Interviewer: What surface does this antibody Fv cover?

Designer: The target is a bacterial DUF4160 domain-containing protein, and the Fv covers a helical stretch rich in hydrophobic side chains, plus neighbouring loops and strands. All structures and binding effects here are computed, and would need confirming by experiment.

Interviewer: The target sequence is: MPKLFEYLGIIIMFYSNEHEPIHVHGKFQGMESKAELIIIDGKLVDILIKEVRGKRPLEPAKQKDFKEFVAAFSDQIIQRWIDYFVYHKSITCIHIEGRVKR

The starting antibody is: VH: EVQLVQSGAEVKKPGESLKISCKGSGYSFKYFLIGWVRQMPGKGLEWMGMILPNGGDTRYSPSFQGQVTISADKSITTAYLQWSSLKASDTAMYYCARIDVGGSELIVDPWGQGTLVTVSS VL: DIVMTQTPLSSPVTLGQPASISCRSSQSLYTGYGGNQLSWLQQRPGQPPRLLIYKVSNRFSGVPDRFSGSGAGTDFTLKISRVEAEDVGVYYCMQLGFGPWTFGGGTKVEIK

Structure prediction before any mutation:
């Protein structure tokens, strides 16, 4: 599955799972958490952080960094989801320097 | 109510240009695709291509690449299908349809009412 | 391009009897994340297509439970358990798993 971003050492990427909302995984040093982007009627209404079965979740500081990034880059994540899963385009990983704005 | 309303029927001559429209209402236009489908008289359905109206890319079926232009104006929630030079073989019914891409299920609903295009000399 | 082959081309059916429509793809439609992205459409005479079934077996809102879909990989089936007069029309399968999206040739259901 393609890497989307690298942010503060966290690798953000798509995974292939049936029957799930749009989601990304954040991976850091063997730990992993999932962010689900809840879209209702074409609007992003929530971002839910979930555990990944069989993986240790990100430590609290990294999980906060992960959630903040997903919130700040949600439009780009959703665009890339469409590009990858609907348009079947390849995805280039972007390295994000510094902290995202709130 | 979510609706796609298409522009009215067209009667044209070969070589003329044409732009038909598909206006969406009752939903947020941002994360839905609009697709175009051709149905030649007495024939089945053919996927022409699609667009993500909110600044997204277009994707054409290979047989329609270079034959038509798909575009959108997000400010008025409208997608367009356009020919620079019509041929008699472009005589068909043209449908637009919305594609919901917010989850793992791709849902093609609703469909527009259709625009009949007749090209004859 | 994925070729979708429907059979039969025409299905004349006695009212109240079942109808079964087959759709076969030239390659597997399984996409992992999206599963098998196979939809069924109904086009009544003089009307636009309407969605019946998405992702093989999920009935769309407002579709009667006499319609059911099944299958996986390359072989898919739409069944109408008891055909009613309003079911007259042409039925299409459509794959949405791989670009370009493609339709089957259609199956005409009519009352004999």
């Amino acid at each position: 599955m393609p890497k989307l971003f690298e942010y503060l050492g966290i690798i953000i990427m798509f995974y292939s799972n049936e029957h799930e909302p749009i989601h990304v995984h954040g991976k850091f040093q063997g730990m992993e958490s999932k962010a689900e982007l809840i879209i209702i009627d074409g609007k992003l209404v929530d971002i839910l952080i979930k555990e990944v079965r069989g993986k240790r979740p990100l430590e609290p500081a990294k999980q906060k960094d992960f959630k903040e990034f997903v919130a700040a880059f949600s439009d780009q994540i959703i665009q890339r989801w469409i590009d990858y899963f609907v348009y079947h385009k390849s995805i280039t990983c972007i390295h994000i320097e510094g902290r995202v704005k709130r | 109510e979510v609706q796609l309303v298409q522009s009215g029927a067209e009667v044209k001559k070969p070589g003329e240009s044409l732009k038909i429209s598909c206006k969406g209402s009752g939903y947020s236009f941002k994360y839905f695709l609009i697709g175009w489908v051709r149905q030649m008289p007495g024939k089945g359905l053919e996927w022409m291509g699609m667009i993500l109206p909110n600044g997204g890319d277009t994707r054409y079926s290979p047989s329609f690449q270079g034959q038509v232009t798909i575009s959108a104006d997000k400010s008025i929630t409208t997608a367009y299908l356009q020919w620079s030079s019509l041929k008699a073989s472009d005589t068909a019914m043209y449908y637009c349809a919305r594609i919901d891409v917010g989850g793992s299920e791709l849902i093609v609903d609703p469909w527009g009412q259709g625009t009949l295009v007749t090209v004859s000399s | 391009d994925i070729v979708m082959t429907q059979t039969p081309l025409s299905s004349p059916v006695t009212l109240g009897q079942p109808a079964s429509i087959s759709c076969r793809s030239s390659q597997s439609l399984y996409t992992g994340y999206g599963g098998n992205q196979l939809s069924w459409l109904q086009q009544r005479p003089g009307q636009p297509p309407r969605l019946l079934i998405y992702k093989v077996s999920n009935r769309f809102s407002g579709v009667p439970d006499r319609f059911s879909g099944s299958g996986a990989g390359t072989d898919f089936t739409l069944k109408i358990s008891r055909v009613e007069a309003e079911d007259v029309g042409v039925y299409y399968c459509m794959q949405l798993g791989f670009g370009p999206w493609t339709f089957g040739g259609g199956t005409k259901v009519e009352i004999k």

How are residues named?

Designer: Numbering is sequential along each chain. Antibody residues are marked heavy or light; the rest are the target's. Each step modifies the parent, the best design so far.

Interviewer: Take heavy Asp57 to Thr, with light Gly35 to Ser. The aspartate contacts Tyr87 and salt-bridges Lys89; the glycine grazes Glu18.

Designer: Predicted binding is weaker. The variant has no reliable modelled position, so contacts cannot explain why.

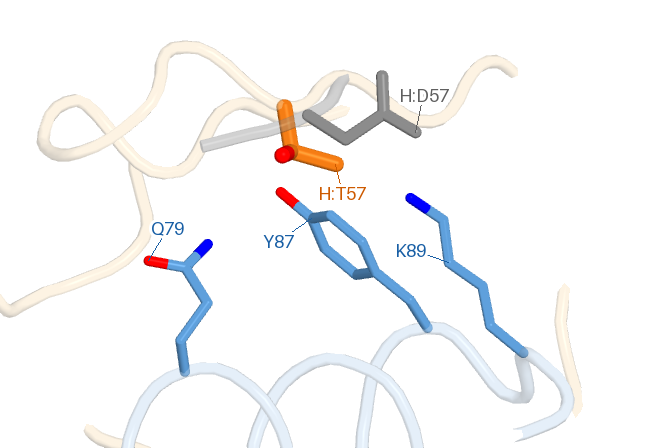
Heavy Asp57 to Thr near Tyr87 and Lys89, with the old side chain gray, the new orange and target residues blue. Here and below, any dashes link polar atoms that lie close in one sampled model; the text counts only contacts that most of the models share.

Interviewer: What about heavy Val101 to Ile and light Tyr33 to Arg? Valine touches Ile82 and Val86; tyrosine contacts Ser16, Asn17, Glu20, Trp81 and Phe85.

Designer: Predicted affinity rises, and both carry forward. Isoleucine keeps Ile82, while arginine lies against Tyr84, Phe85 and His88 and hydrogen-bonds to the Tyr84 and Lys89 backbones. Its donors may suit exposed carbonyls near the helix end, though either replacement could be responsible.

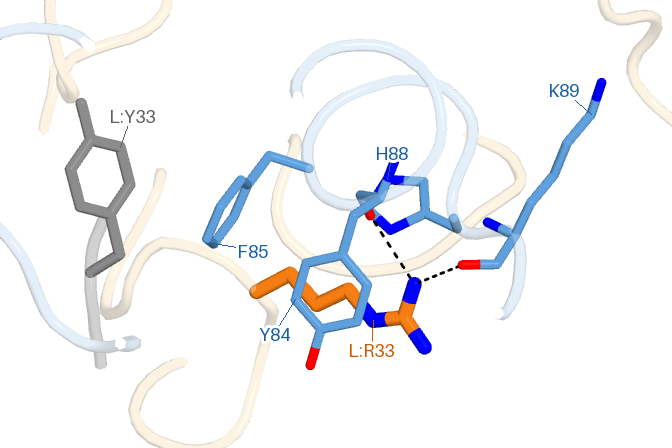
Light Tyr33 to Arg, with Tyr84, Phe85, His88 and Lys89.

Interviewer: And light Arg33 to Phe at that same site, with light Leu96 to Asp, where leucine brushes His88?

Designer: That weakens predicted binding. Phenylalanine contacts Ser16, Glu18 and Phe85, and aspartate hardly reaches His88. Losing arginine's hydrogen bonds may contribute.

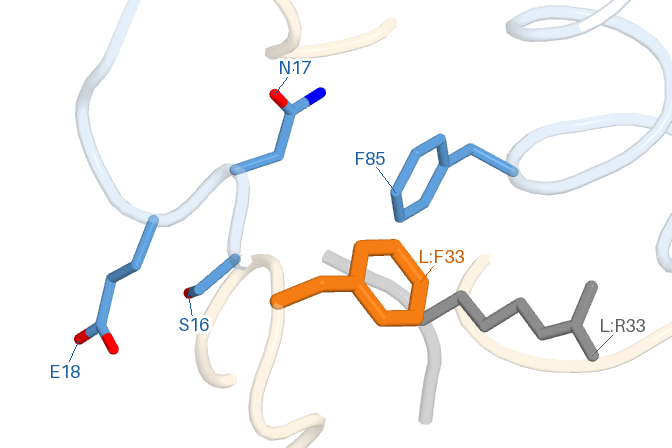
Light Arg33 to Phe, with Ser16, Glu18 and Phe85.

Interviewer: Next, heavy Phe32 to Val and heavy Leu52 to Phe. The old phenylalanine rests on Asp41 and Gly42; leucine touches Ile82 and bonds through its backbone to Tyr87.

Designer: Predicted binding is much stronger, making this the parent. The new ring spans Gln79 and Ile82, valine just skims Gly42, and heavy Tyr31 gains Lys43 and Leu44. Fuller helix coverage and a better-seated loop are both plausible reasons.

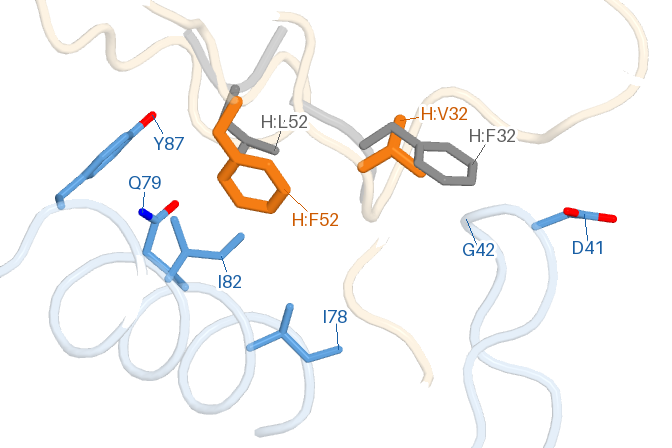
Heavy Leu52 to Phe and heavy Phe32 to Val, with Asp41, Gly42, Gln79 and Ile82.

Interviewer: How do heavy Glu105 to Ser and light Arg33 to Tyr fare? Glutamate hydrogen-bonds to His19, and arginine holds the helix end.

Designer: Predicted affinity is about level, so the parent stays. Serine has no steady contact, and tyrosine meets Met1, Ser16 and Phe85. Neither old side chain appears indispensable.

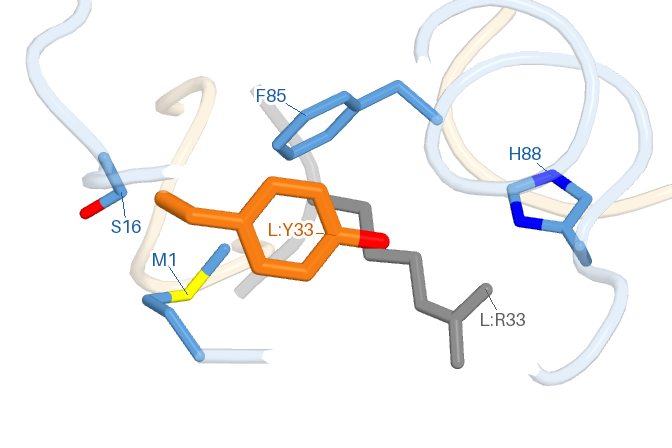
Light Arg33 to Tyr, with Met1, Ser16, Phe85 and His88.

Interviewer: Consider heavy Leu33 to Trp and light Leu96 to Glu. The former leucine sits against Ile82 and Tyr87; the latter grazes Phe85 and His88.

Designer: Predicted affinity falls sharply. Tryptophan keeps Ile82 and glutamate brushes Val86, but the antibody shifts and heavy Phe52 loses Ile82. Excess bulk or a charge beside hydrophobic surface could be responsible.

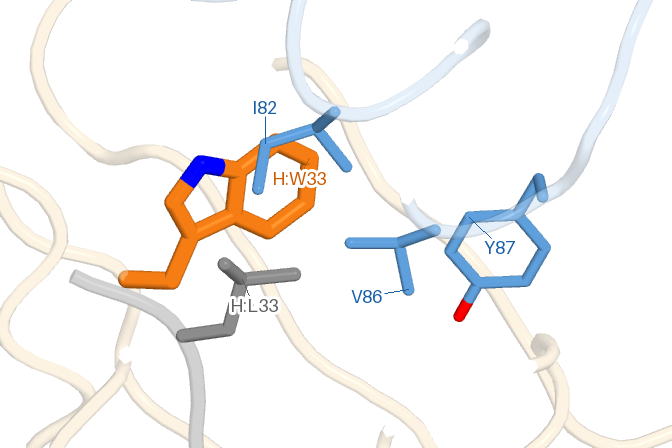
Heavy Leu33 to Trp, with Ile82, Val86 and Tyr87.

Interviewer: What of heavy Tyr31 to Arg with light Gly99 to Tyr? The existing tyrosine contacts Ile39, Gly42, Lys43, Leu44, Asp75 and Ile78; the glycine backbone bonds to His88.

Designer: Binding is predicted to be far weaker. Arginine salt-bridges Asp75 but loses Lys43 and the backbone bond to Gly42, while the new tyrosine leans on His88 without that hydrogen bond. A charge pair apparently cannot offset the combined losses.

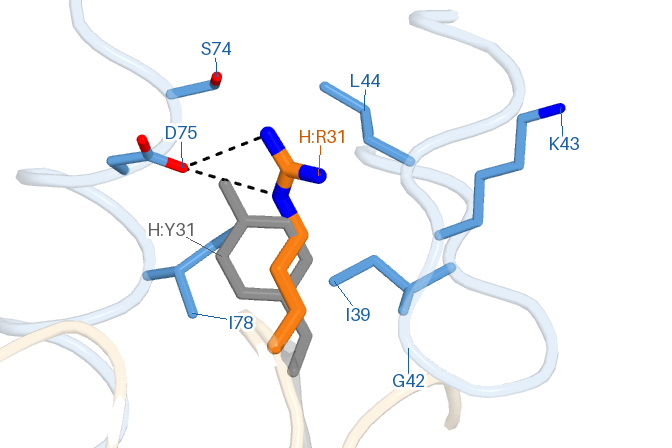
Heavy Tyr31 to Arg, with Ile39, Gly42, Leu44 and Asp75.

Interviewer: Then heavy Ser28 to Val and heavy Gly102 to Asp? Serine hydrogen-bonds to Asp41 and Gly42; glycine skims Pro21, Ile22 and Ile39.

Designer: Predicted affinity falls. Valine loses those bonds, and aspartate touches Ile39 and bonds to the Asp41 backbone, close to that residue's negative charge. Repulsion may compound the lost bonding.

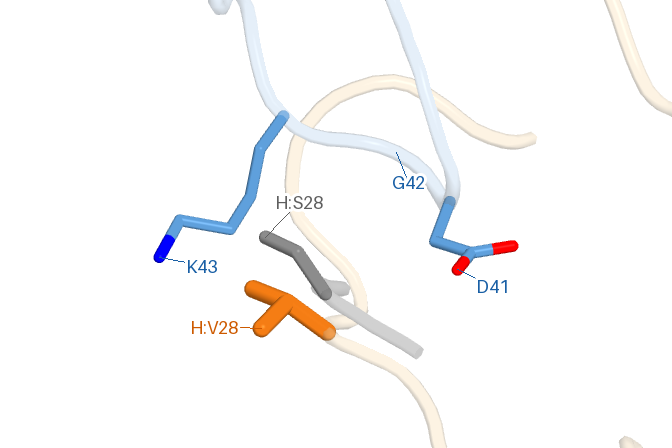
Heavy Ser28 to Val, with Asp41, Gly42 and Lys43.

Interviewer: Another step pairs heavy Arg98 to Tyr with heavy Gly102 to Ile. Arginine salt-bridges Asp41, and glycine has those same faint contacts.

Designer: Here predicted binding is weaker. Tyrosine only grazes Asp41 and Gly42, and isoleucine Ile39, so the salt bridge probably goes uncompensated.

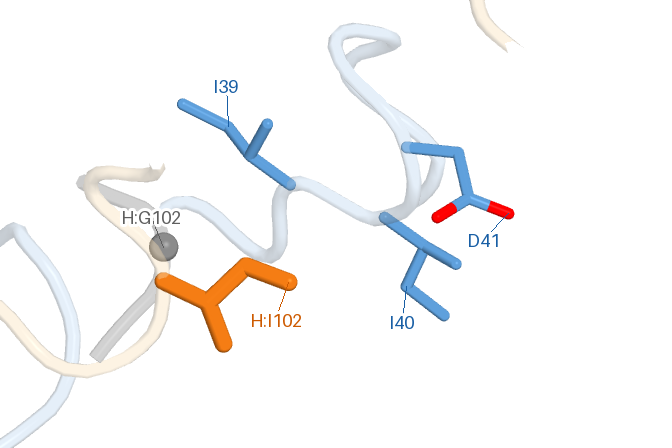
Heavy Gly102 to Ile, with Ile39, Ile40 and Asp41.

Interviewer: What about heavy Tyr31 to Ser and light Leu96 to Asn? Tyrosine bridges the Gly42 region and the helix; leucine brushes Phe85 and His88.

Designer: The pair lowers predicted affinity. Serine retains only Ile39 and Gly42, and asparagine makes no lasting contact. Serine seems too short to reach the helix.

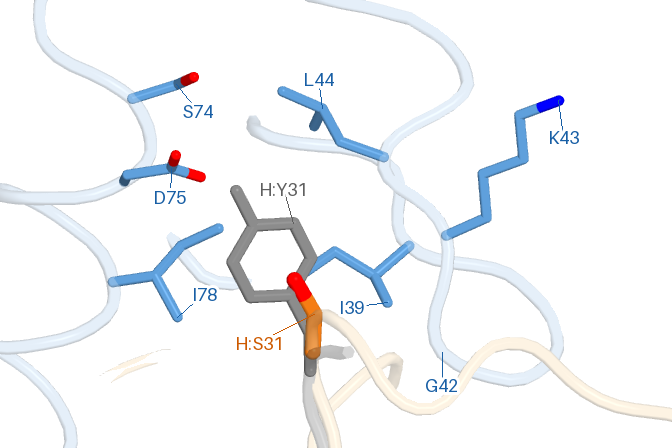
Heavy Tyr31 to Ser, with Ile39, Gly42, Asp75 and Ile78.

Interviewer: And heavy Ser28 to Met with heavy Tyr31 to Phe? The old side chains hydrogen-bond to Gly42 and Asp75, respectively.

Designer: Predicted binding hardly changes, and neither is kept. Methionine preserves the backbone bond to Asp41 and touches Lys43; phenylalanine keeps all of tyrosine's packing. The ring likely matters more than its hydroxyl.

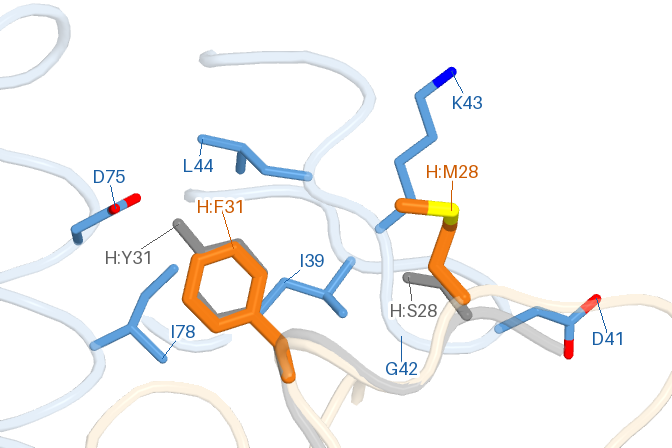
Heavy Tyr31 to Phe and heavy Ser28 to Met, with Asp41, Lys43, Asp75 and Ile78.

Interviewer: Now heavy Asp57 to Phe and heavy Arg59 to Leu. Both originals hydrogen-bond to Tyr87, and aspartate also to Gln79, but they sit near like charges, Asp83 and Lys89 respectively.

Designer: Predicted binding weakens. Both replacements rest against Tyr87, with phenylalanine also reaching Lys89. The lost hydrogen bonds may outweigh any relief from repulsion.

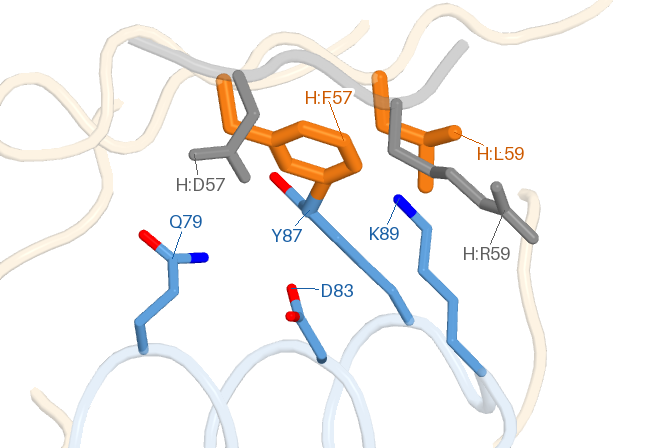
Heavy Asp57 to Phe and heavy Arg59 to Leu, with Gln79, Asp83, Tyr87 and Lys89.

Interviewer: What happens with heavy Gly26 to Leu and light Gly34 to Leu? The first glycine grazes Asp41, the second Ser16 and Phe85.

Designer: Predicted affinity rises, and this becomes the parent. Light Leu34 settles against Trp81 and Phe85, while heavy Leu26 still scarcely meets Asp41. Covering the aromatic pair is the likelier explanation, although neither replacement appears alone.

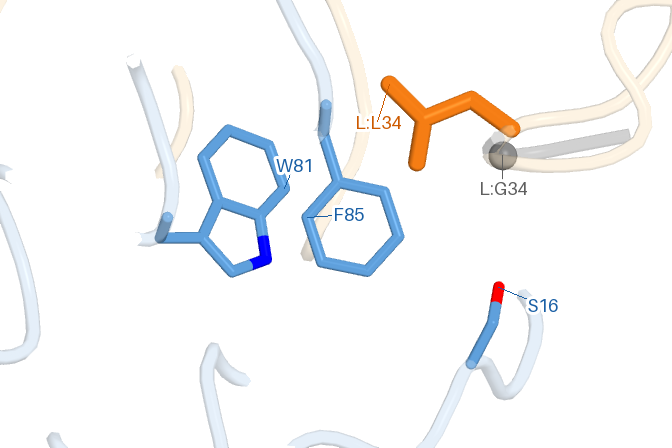
Light Gly34 to Leu, with Ser16, Trp81 and Phe85.

Interviewer: Take heavy Tyr27 to His and heavy Gly103 to Ala. Tyrosine lies against Asp41; glycine skims His19, Glu20 and Pro21.

Designer: Predicted affinity holds roughly steady, leaving the parent in place. Both replacements reproduce the old contacts, which probably explains it.

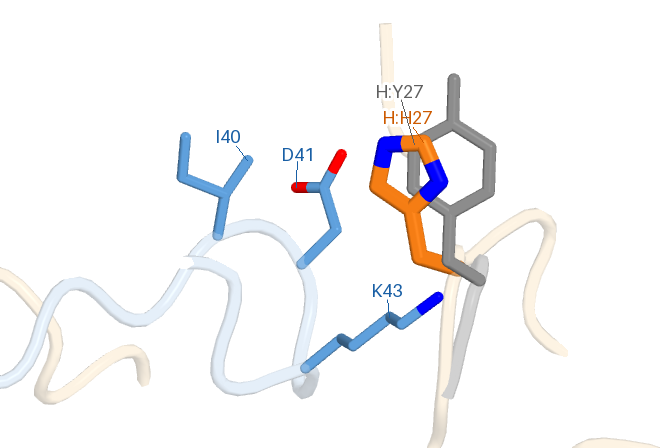
Heavy Tyr27 to His, with Ile40, Asp41 and Lys43.

Interviewer: How about heavy Arg98 to Tyr with heavy Leu106 to Phe? Arginine pairs with Asp41, and leucine brushes Val86.

Designer: Weaker binding is predicted. Tyrosine bonds to the Gly42 backbone and phenylalanine meets Trp81 and Val86, but light Arg33 loses some contacts. Again, the missing salt bridge is a plausible cost.

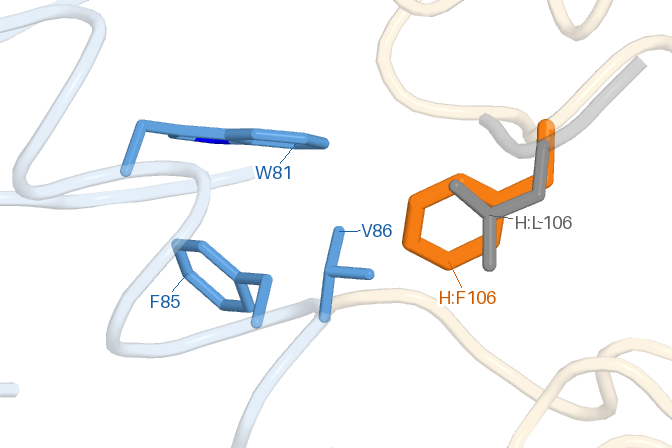
Heavy Leu106 to Phe, with Trp81, Phe85 and Val86.

Interviewer: And heavy Lys30 to Asn with heavy Asn54 to Gln? Lysine salt-bridges Asp75; the old asparagine grazes Asp75 and Gln79.

Designer: Predicted binding is similar, so the parent remains. The new asparagine only skims Gly42, but glutamine hydrogen-bonds to Asp75, perhaps compensating.

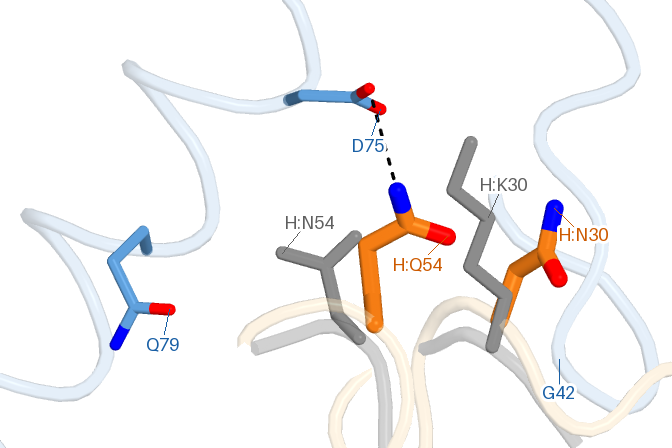
Heavy Asn54 to Gln and heavy Lys30 to Asn, with Gly42, Asp75 and Gln79.

Interviewer: What about heavy Phe52 to Leu and light Arg33 to Tyr? Phenylalanine covers Gln79 and Ile82; arginine bonds to the Tyr84 and Lys89 backbones.

Designer: Predicted affinity falls steeply. Leucine hardly reaches Ile78 and Gln79, while tyrosine contacts Ser16, Glu20, Pro21, Trp81 and Phe85. Since that tyrosine is tolerated in an earlier pairing, losing heavy Phe52 is the stronger suspect.

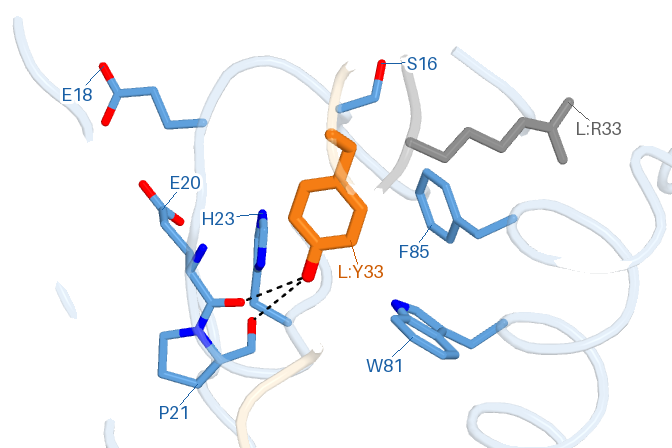
Light Arg33 to Tyr, with Ser16, Glu20, Pro21, Trp81 and Phe85.

Interviewer: Which design ranks highest overall?

Designer: The current parent, with far stronger predicted binding than the start. It carries heavy Leu26, Val32, Phe52 and Ile101, and light Arg33 and Leu34.

Its sequence is: VH: EVQLVQSGAEVKKPGESLKISCKGSLYSFKYVLIGWVRQMPGKGLEWMGMIFPNGGDTRYSPSFQGQVTISADKSITTAYLQWSSLKASDTAMYYCARIDIGGSELIVDPWGQGTLVTVSS VL: DIVMTQTPLSSPVTLGQPASISCRSSQSLYTGRLGNQLSWLQQRPGQPPRLLIYKVSNRFSGVPDRFSGSGAGTDFTLKISRVEAEDVGVYYCMQLGFGPWTFGGGTKVEIK

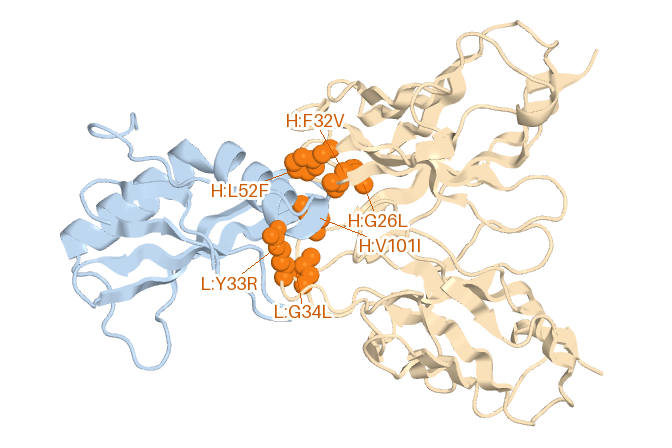
The final complex, target pale blue and antibody pale orange, with side chains that differ from the start as orange spheres.

Interviewer: So what does this target want from a binder?

Designer: With replacements always paired, individual roles remain inferences. The predictions favor hydrophobic cover along the helix: an aromatic ring at heavy 52 over Gln79 and Ile82, and aliphatic side chains at heavy 33, heavy 101 and light 34 around Trp81, Ile82, Phe85 and Val86. Another ring at heavy 31, tyrosine or phenylalanine, links the Gly42 region to Ile78.

Around that core they favor polar partners: heavy Arg98 for Asp41, hydrogen-bonding side chains at heavy 57 and 59 near Tyr87 and, less certainly, light Arg33 at the helix end. They argue against losing either ring, making heavy 57 and 59 both hydrophobic, a bulky residue at heavy 33, an acid at heavy 102, and acidic or amide side chains at light 96.